# Substitutions in a minibinder against an archaeal ArsR-family regulator

The binder covers a mostly helical surface of an archaeal ArsR-family transcriptional regulator, where serines and charged side chains surround an exposed tyrosine. All structures and binding outcomes described here are computed, not measured.

Target sequence: MSENMCGSETFDGIPEVPDEVGGMVERAGGIDKIVRGLPSEDVLTEKCQIFAALSSSVRLRIMYILAGADLCPSAIKVLTGMSESRISYHLDILEGAGLVKHGPWRRWRIYSLTEEGRAFMYASERSDANAI

Starting design, 81 residues: MPEVPAETLISAFEEAIKRLPGLDPALIEQGYRVLERIKKSPGGRATLAEFADALFEESDDEYSEQIDRIWREMQRELRRQ

The binder meets this surface with helix 3, which includes positions 49 to 57, and helix 4, which includes positions 61 to 75. Each candidate is made from the best design so far and compared with it. All substitutions are in the binder.

## 1. Positions 56, 68 and 72

In this model, p.Phe56Tyr, p.Asp68Met and p.Arg72Glu appear to leave the binder worse at binding. Originally, Phe56 rests against target Arg86 and Tyr89, Asp68 grazes the surface, and Arg72 bonds to target Ser88 and Asp92. The candidate has no reliable pose, but a glutamate at 72 could repel that aspartate.

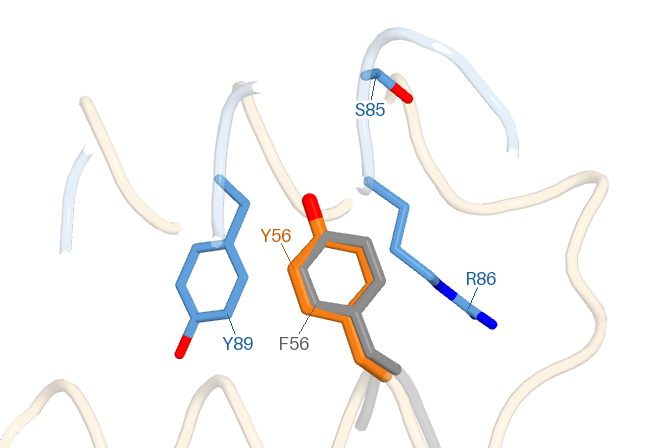
p.Phe56Tyr beside target Ser85, Arg86 and Tyr89, with the old side chain gray, the new one orange and target residues blue. Here and below, any dashes link polar atoms that lie close in one sampled model; only those that persist from model to model count as bonds in the text.

## 2. Position 71

With p.Trp71Glu, the binder is expected to bind far less tightly. Trp71 lies against target Tyr89, Asp92 and Ile93, whereas the variant cannot be placed with confidence. Glutamate probably fails by removing a broad ring and bringing negative charge near the target aspartate.

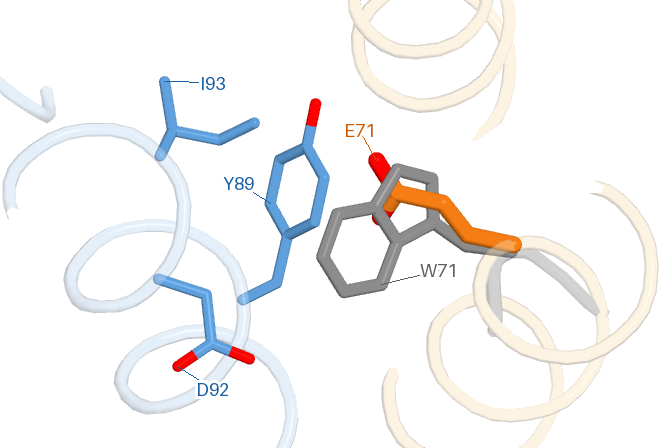
p.Trp71Glu laid onto the earlier pose, with target Tyr89, Asp92 and Ile93.

## 3. Positions 52 and 56

It would seem that p.Ala52Phe and p.Phe56Glu leave predicted affinity much lower. Both original residues touch target Tyr89, and no dependable complex emerges without them. Phenylalanine may crowd position 52, or glutamate may poorly replace the ring at 56.

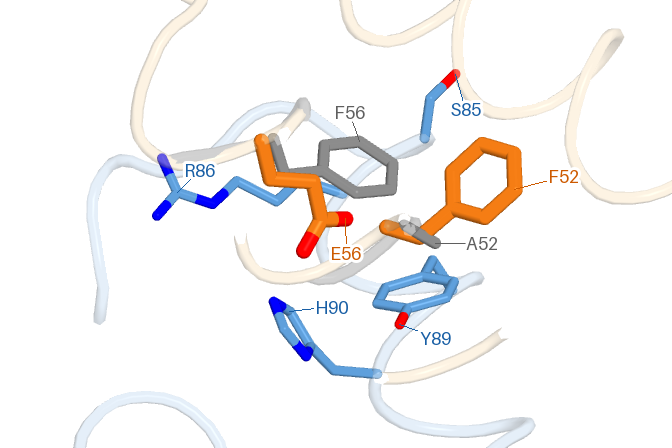
p.Phe56Glu and p.Ala52Phe laid onto the earlier pose, with target Ser85, Arg86, Tyr89 and His90.

## 4. Position 71

Consider p.Trp71Arg, which sharply worsens predicted binding. Arginine could in principle pair with target Asp92, yet the pose becomes uncertain. Since both charges fail here, the likely requirement is tryptophan's large, flat surface against target Tyr89 and its neighbors.

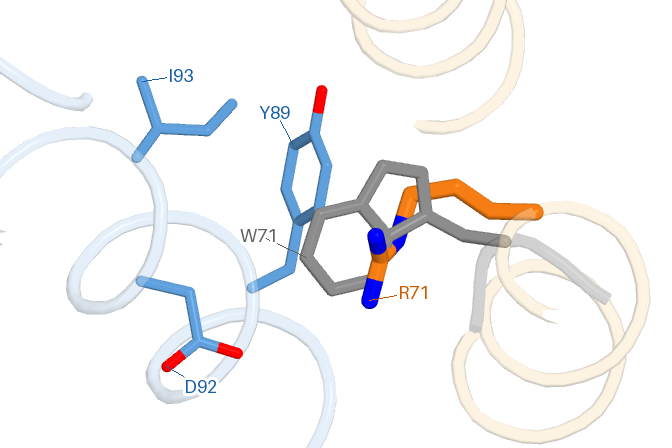
p.Trp71Arg with target Tyr89, Asp92 and Ile93.

## 5. Positions 49, 53 and 56

If the binder receives p.Ala49Leu, p.Asp53Ala and p.Phe56Ser, it is predicted to bind much less strongly. Beforehand, the Ala49 backbone and Asp53 hydrogen-bond to target Tyr89, and Asp53 forms a salt bridge with target Arg59. No convincing pose remains, plausibly because the small residues at 53 and 56 supply neither the charge nor the ring.

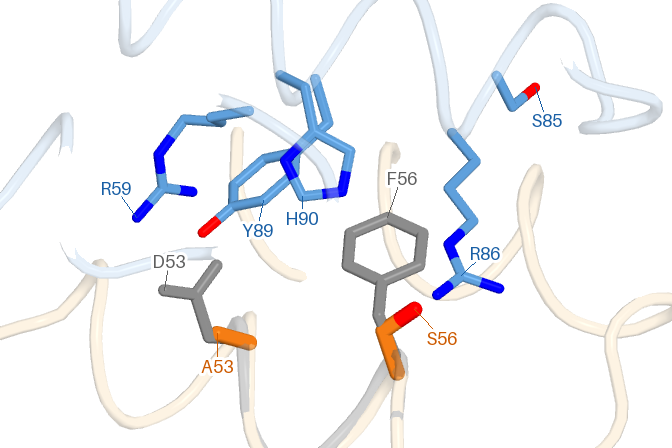
p.Asp53Ala and p.Phe56Ser laid onto the earlier pose, with target Arg59, Ser85, Arg86, Tyr89 and His90.

## 6. Positions 61, 64 and 72

The computed outcome of p.Asp61Ala, p.Ser64Pro and p.Arg72Glu is a loss of binding, with an unresolved pose. Asp61 starts with only marginal contact, while Ser64 hydrogen-bonds to target Ser83. Proline cannot make that bond and may distort helix 4, and Glu72 again risks repelling target Asp92.

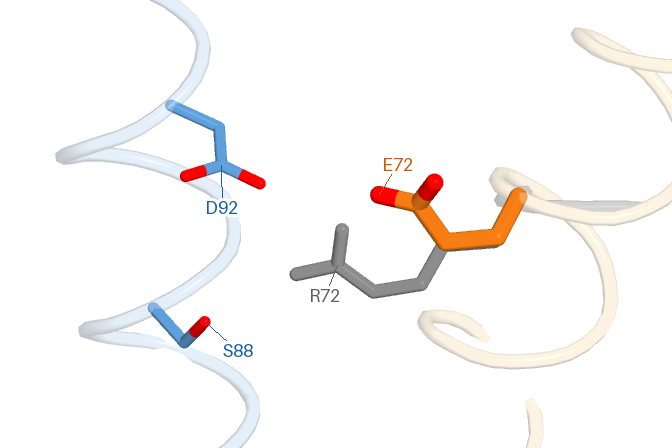
p.Arg72Glu laid onto the earlier pose, with target Ser88 and Asp92.

## 7. Positions 49, 56 and 65

In this model, p.Ala49Gly, p.Phe56Leu and p.Glu65Leu appear to leave the binder far worse at binding. The complex is too uncertain to assign contacts. Glu65 only brushes target Ser85 beforehand, so likelier causes are glycine loosening helix 3 or leucine covering target Arg86 and Tyr89 less well than phenylalanine.

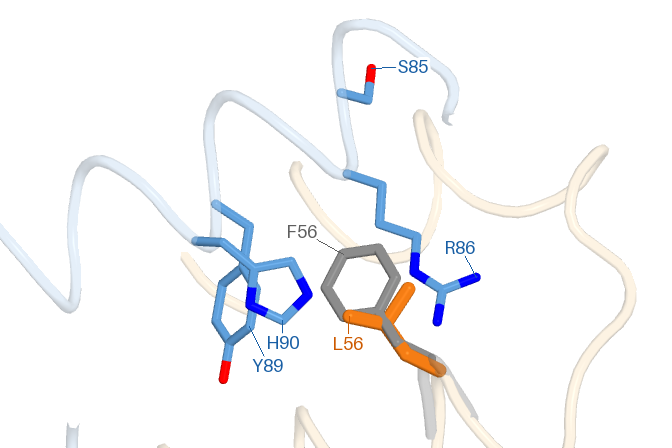
p.Phe56Leu laid onto the earlier pose, with target Ser85, Arg86, Tyr89 and His90.

## 8. Position 68

With p.Asp68Phe, the binder is expected to bind more tightly. The aspartate scarcely reaches target Ser85 and Tyr89, whereas the new ring settles against target Ser88 and Tyr89. The added packing apparently outweighs the loss of Arg72's hydrogen bond to target Ser88. This becomes the best design so far.

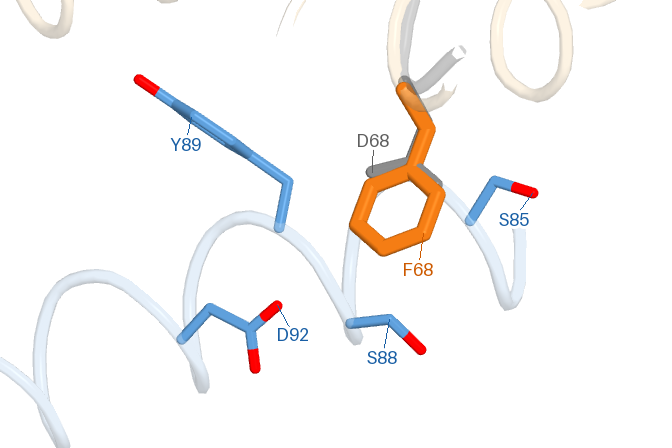
p.Asp68Phe with target Ser85, Ser88, Tyr89 and Asp92.

## 9. Positions 57, 61 and 64

It would seem that p.Glu57Tyr, p.Asp61Asn and p.Ser64Glu leave predicted affinity far lower. In the Phe68 design, Asp61 pairs with target Arg86, Glu57 lies at that arginine's edge, and Ser64 bonds to target Ser83. The candidate has no trustworthy pose, perhaps because both acids near the arginine are removed and glutamate crowds the serine's place.

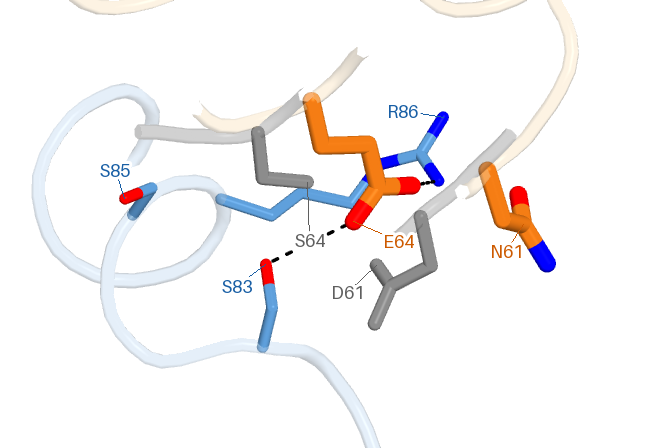
p.Ser64Glu and p.Asp61Asn with target Ser83, Ser85 and Arg86.

## 10. Positions 53, 57 and 61

Consider p.Asp53Met, p.Glu57Asp and p.Asp61His, which greatly worsen modelled binding. They remove the acids paired with target Arg59 and Arg86 and shorten the one at 57. The pose is undetermined, but leaving those arginines without partners is a reasonable explanation.

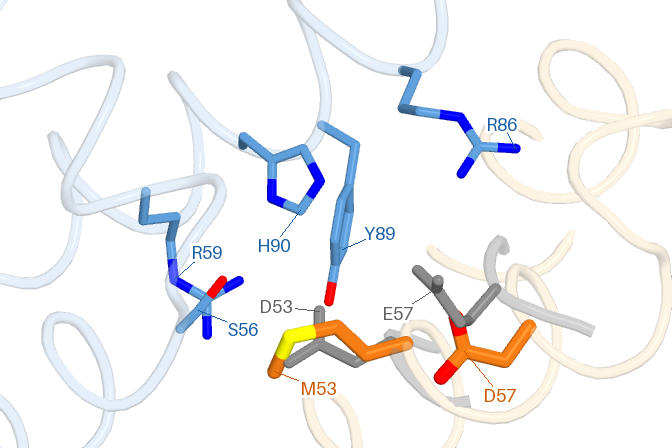
p.Asp53Met and p.Glu57Asp laid onto the earlier pose, with target Ser56, Arg59, Arg86, Tyr89 and His90.

## 11. Positions 49, 65 and 71

If the binder receives p.Ala49Val, p.Glu65Ile and p.Trp71Tyr, it is predicted to bind far less strongly. Val49 keeps the backbone bond and adds packing on target Ile93, but Ile65 loses the hydrogen bond Glu65 makes to target Ser85 in the Phe68 design. Tyr71 still touches target Tyr89 and hydrogen-bonds to target Asp92, yet covers less than tryptophan. Either loss could be responsible.

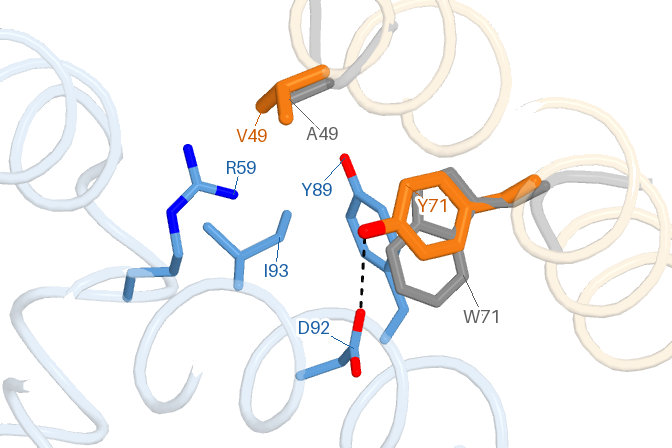
p.Trp71Tyr and p.Ala49Val with target Arg59, Tyr89, Asp92 and Ile93.

## 12. Positions 65 and 75

The computed outcome of p.Glu65Asp and p.Gln75Lys is an improvement in binding. Asp65 keeps the hydrogen bond to target Ser85, and Lys75, replacing a glutamine with no stable contact, takes over the salt bridge to target Asp92 from Arg72. Phe68 gains contact with target Ser85, while Trp71 loses target Ile93. The shorter acid or the better-placed positive charge may help, and both are carried forward.

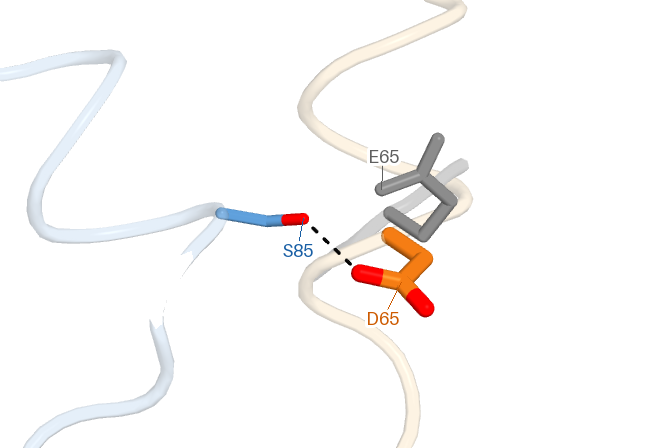
p.Glu65Asp with target Ser85.

## 13. Positions 53, 68 and 75

In this model, p.Asp53Glu, p.Phe68Leu and p.Lys75Glu appear to leave the binder much worse at binding. Glu53 preserves the aspartate's contacts, but Leu68 no longer reaches target Ser88, and Glu75 abandons target Asp92, which returns to Arg72. The Ala49 backbone bond also disappears. Reduced packing and the charge reversal may both contribute.

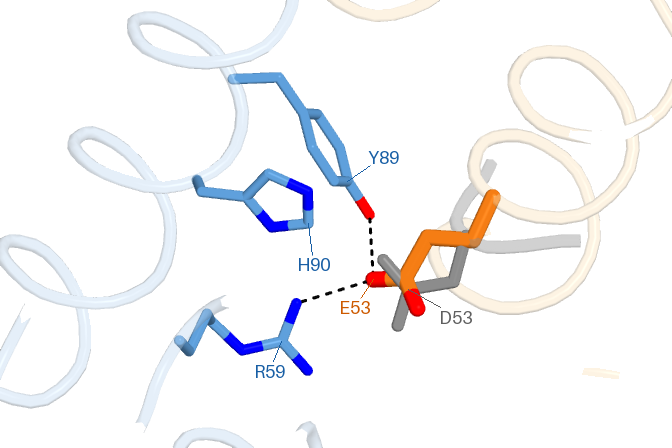
p.Asp53Glu with target Arg59, Tyr89 and His90.

## 14. Positions 49 and 71

With p.Ala49Val and p.Trp71His, the binder is expected to bind less tightly. Val49 again reaches target Ile93, but His71 retains only target Tyr89 and loses target Asp92. The salt bridges from Glu57 to target Arg86 and from Lys75 to target Asp92 also go. A smaller ring at 71 again seems insufficient, although valine's effect is not isolated.

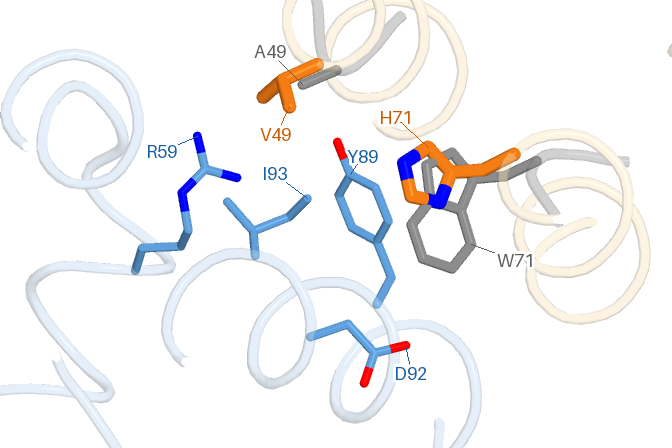
p.Ala49Val and p.Trp71His with target Arg59, Tyr89, Asp92 and Ile93.

## 15. Positions 49, 52 and 61

It would seem that p.Ala49Thr, p.Ala52Ile and p.Asp61Glu leave predicted affinity higher. Thr49 keeps the backbone bond and adds packing on target Ile93. Ile52 offers target Tyr89 a larger nonpolar surface, though Asp53 stops packing there. Asp61 makes only glancing contact in the preceding best design, whereas the longer Glu61 bonds to target Arg86 and the backbone of target Ser83. All three substitutions are retained.

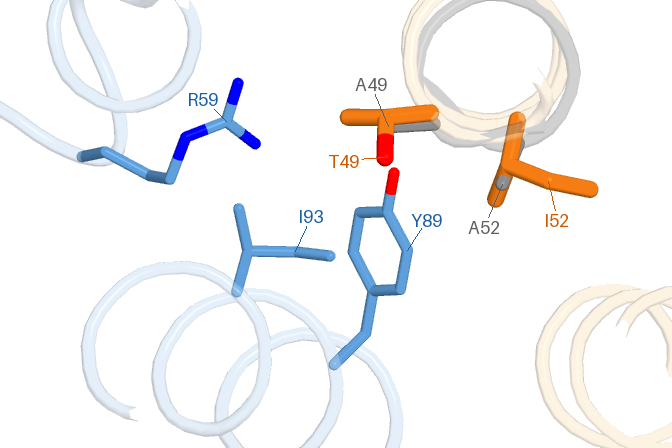
p.Ala49Thr and p.Ala52Ile with target Arg59, Tyr89 and Ile93.

## 16. Positions 53, 61 and 65

Consider p.Asp53Tyr, p.Glu61Gln and p.Asp65Ser, which severely worsen predicted binding. They replace the acids that engage target Arg59, Arg86 and Ser85, respectively, and no credible pose is found. Lost charge pairing is a likely cause, and tyrosine may also be too bulky at 53.

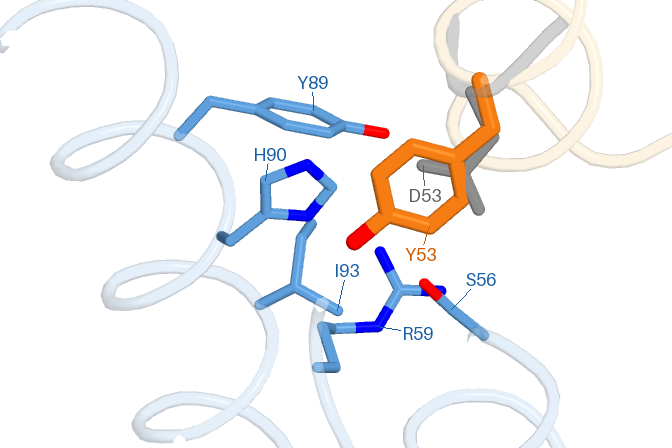
p.Asp53Tyr laid onto the earlier pose, with target Ser56, Arg59, Tyr89, His90 and Ile93.

## 17. Positions 49 and 53

If the binder receives p.Thr49Asn and p.Asp53Lys, it is predicted to bind far less strongly. Its placement becomes uncertain. Lysine would turn the attraction to target Arg59 into repulsion, and asparagine lacks the methyl group that threonine can offer target Ile93.

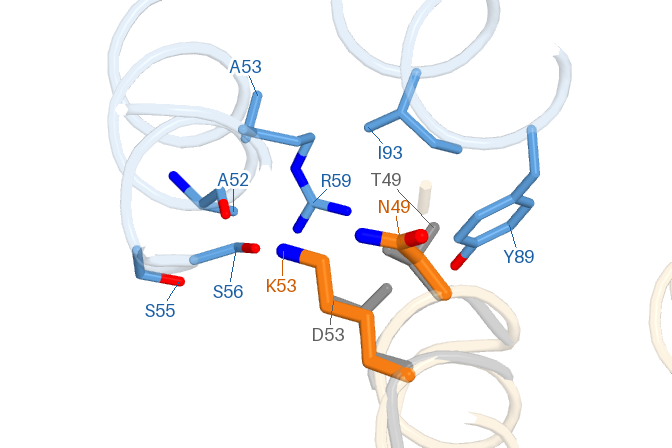
p.Asp53Lys and p.Thr49Asn laid onto the earlier pose, with target Ala52, Ala53, Ser55, Ser56, Arg59, Tyr89 and Ile93.

## 18. Position 61

The computed outcome of p.Glu61Asp is essentially no change in binding, so Glu61 stays. Aspartate gives up the bonds to target Arg86 and Ser83 and only skims the serine. Those bonds therefore seem to add little, perhaps because Glu57 also serves the arginine. By inference, candidate 15 owes its gain mainly to position 49, position 52 or both.

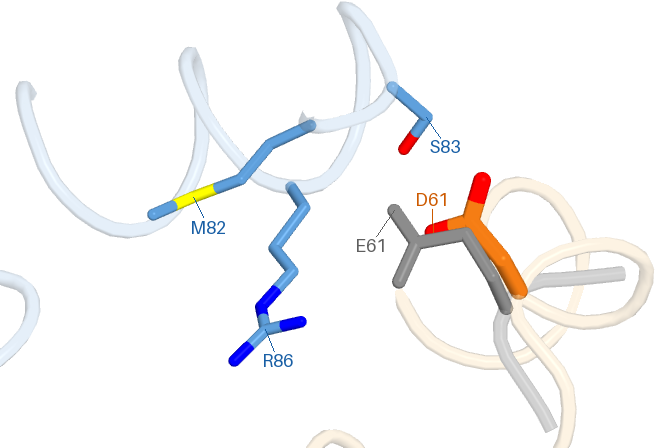
p.Glu61Asp with target Met82, Ser83 and Arg86.

## What the target wants from a binder

The best design overall is candidate 15, which carries p.Ala49Thr, p.Ala52Ile, p.Asp61Glu, p.Glu65Asp, p.Asp68Phe and p.Gln75Lys. It is predicted to bind far better than the starting design, with a confidently modelled interface.

Final sequence: MPEVPAETLISAFEEAIKRLPGLDPALIEQGYRVLERIKKSPGGRATLTEFIDALFEESDEEYSDQIFRIWREMKRELRRQ

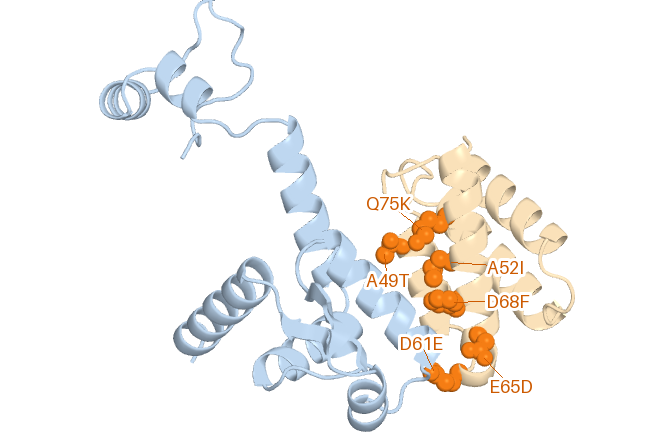
The final complex, with the target pale blue, the binder pale orange and side chains that differ from the start as orange spheres.

The predictions favor enclosing target Tyr89 with the binder's Ile52, Phe56, Phe68 and Trp71, while Asp53 and the Thr49 backbone hydrogen-bond to it and Thr49 reaches target Ile93. Single substitutions support Phe68 and Trp71 directly. Every candidate that replaces Asp53 or Phe56 fares worse, but each carries other changes too.

Around this core, the predictions favor complementary polar groups: Asp53 for target Arg59, Glu57 for target Arg86 and Lys75 for target Asp92, with Ser64 and Asp65 bonding to target Ser83 and Ser85. Either acid serves at 61. They disfavor charged or smaller residues at 71 and, on the weaker evidence of combined substitutions, removing the acids that face the target's arginines, placing glutamate at 72 or 75, and putting proline or a larger residue at 64.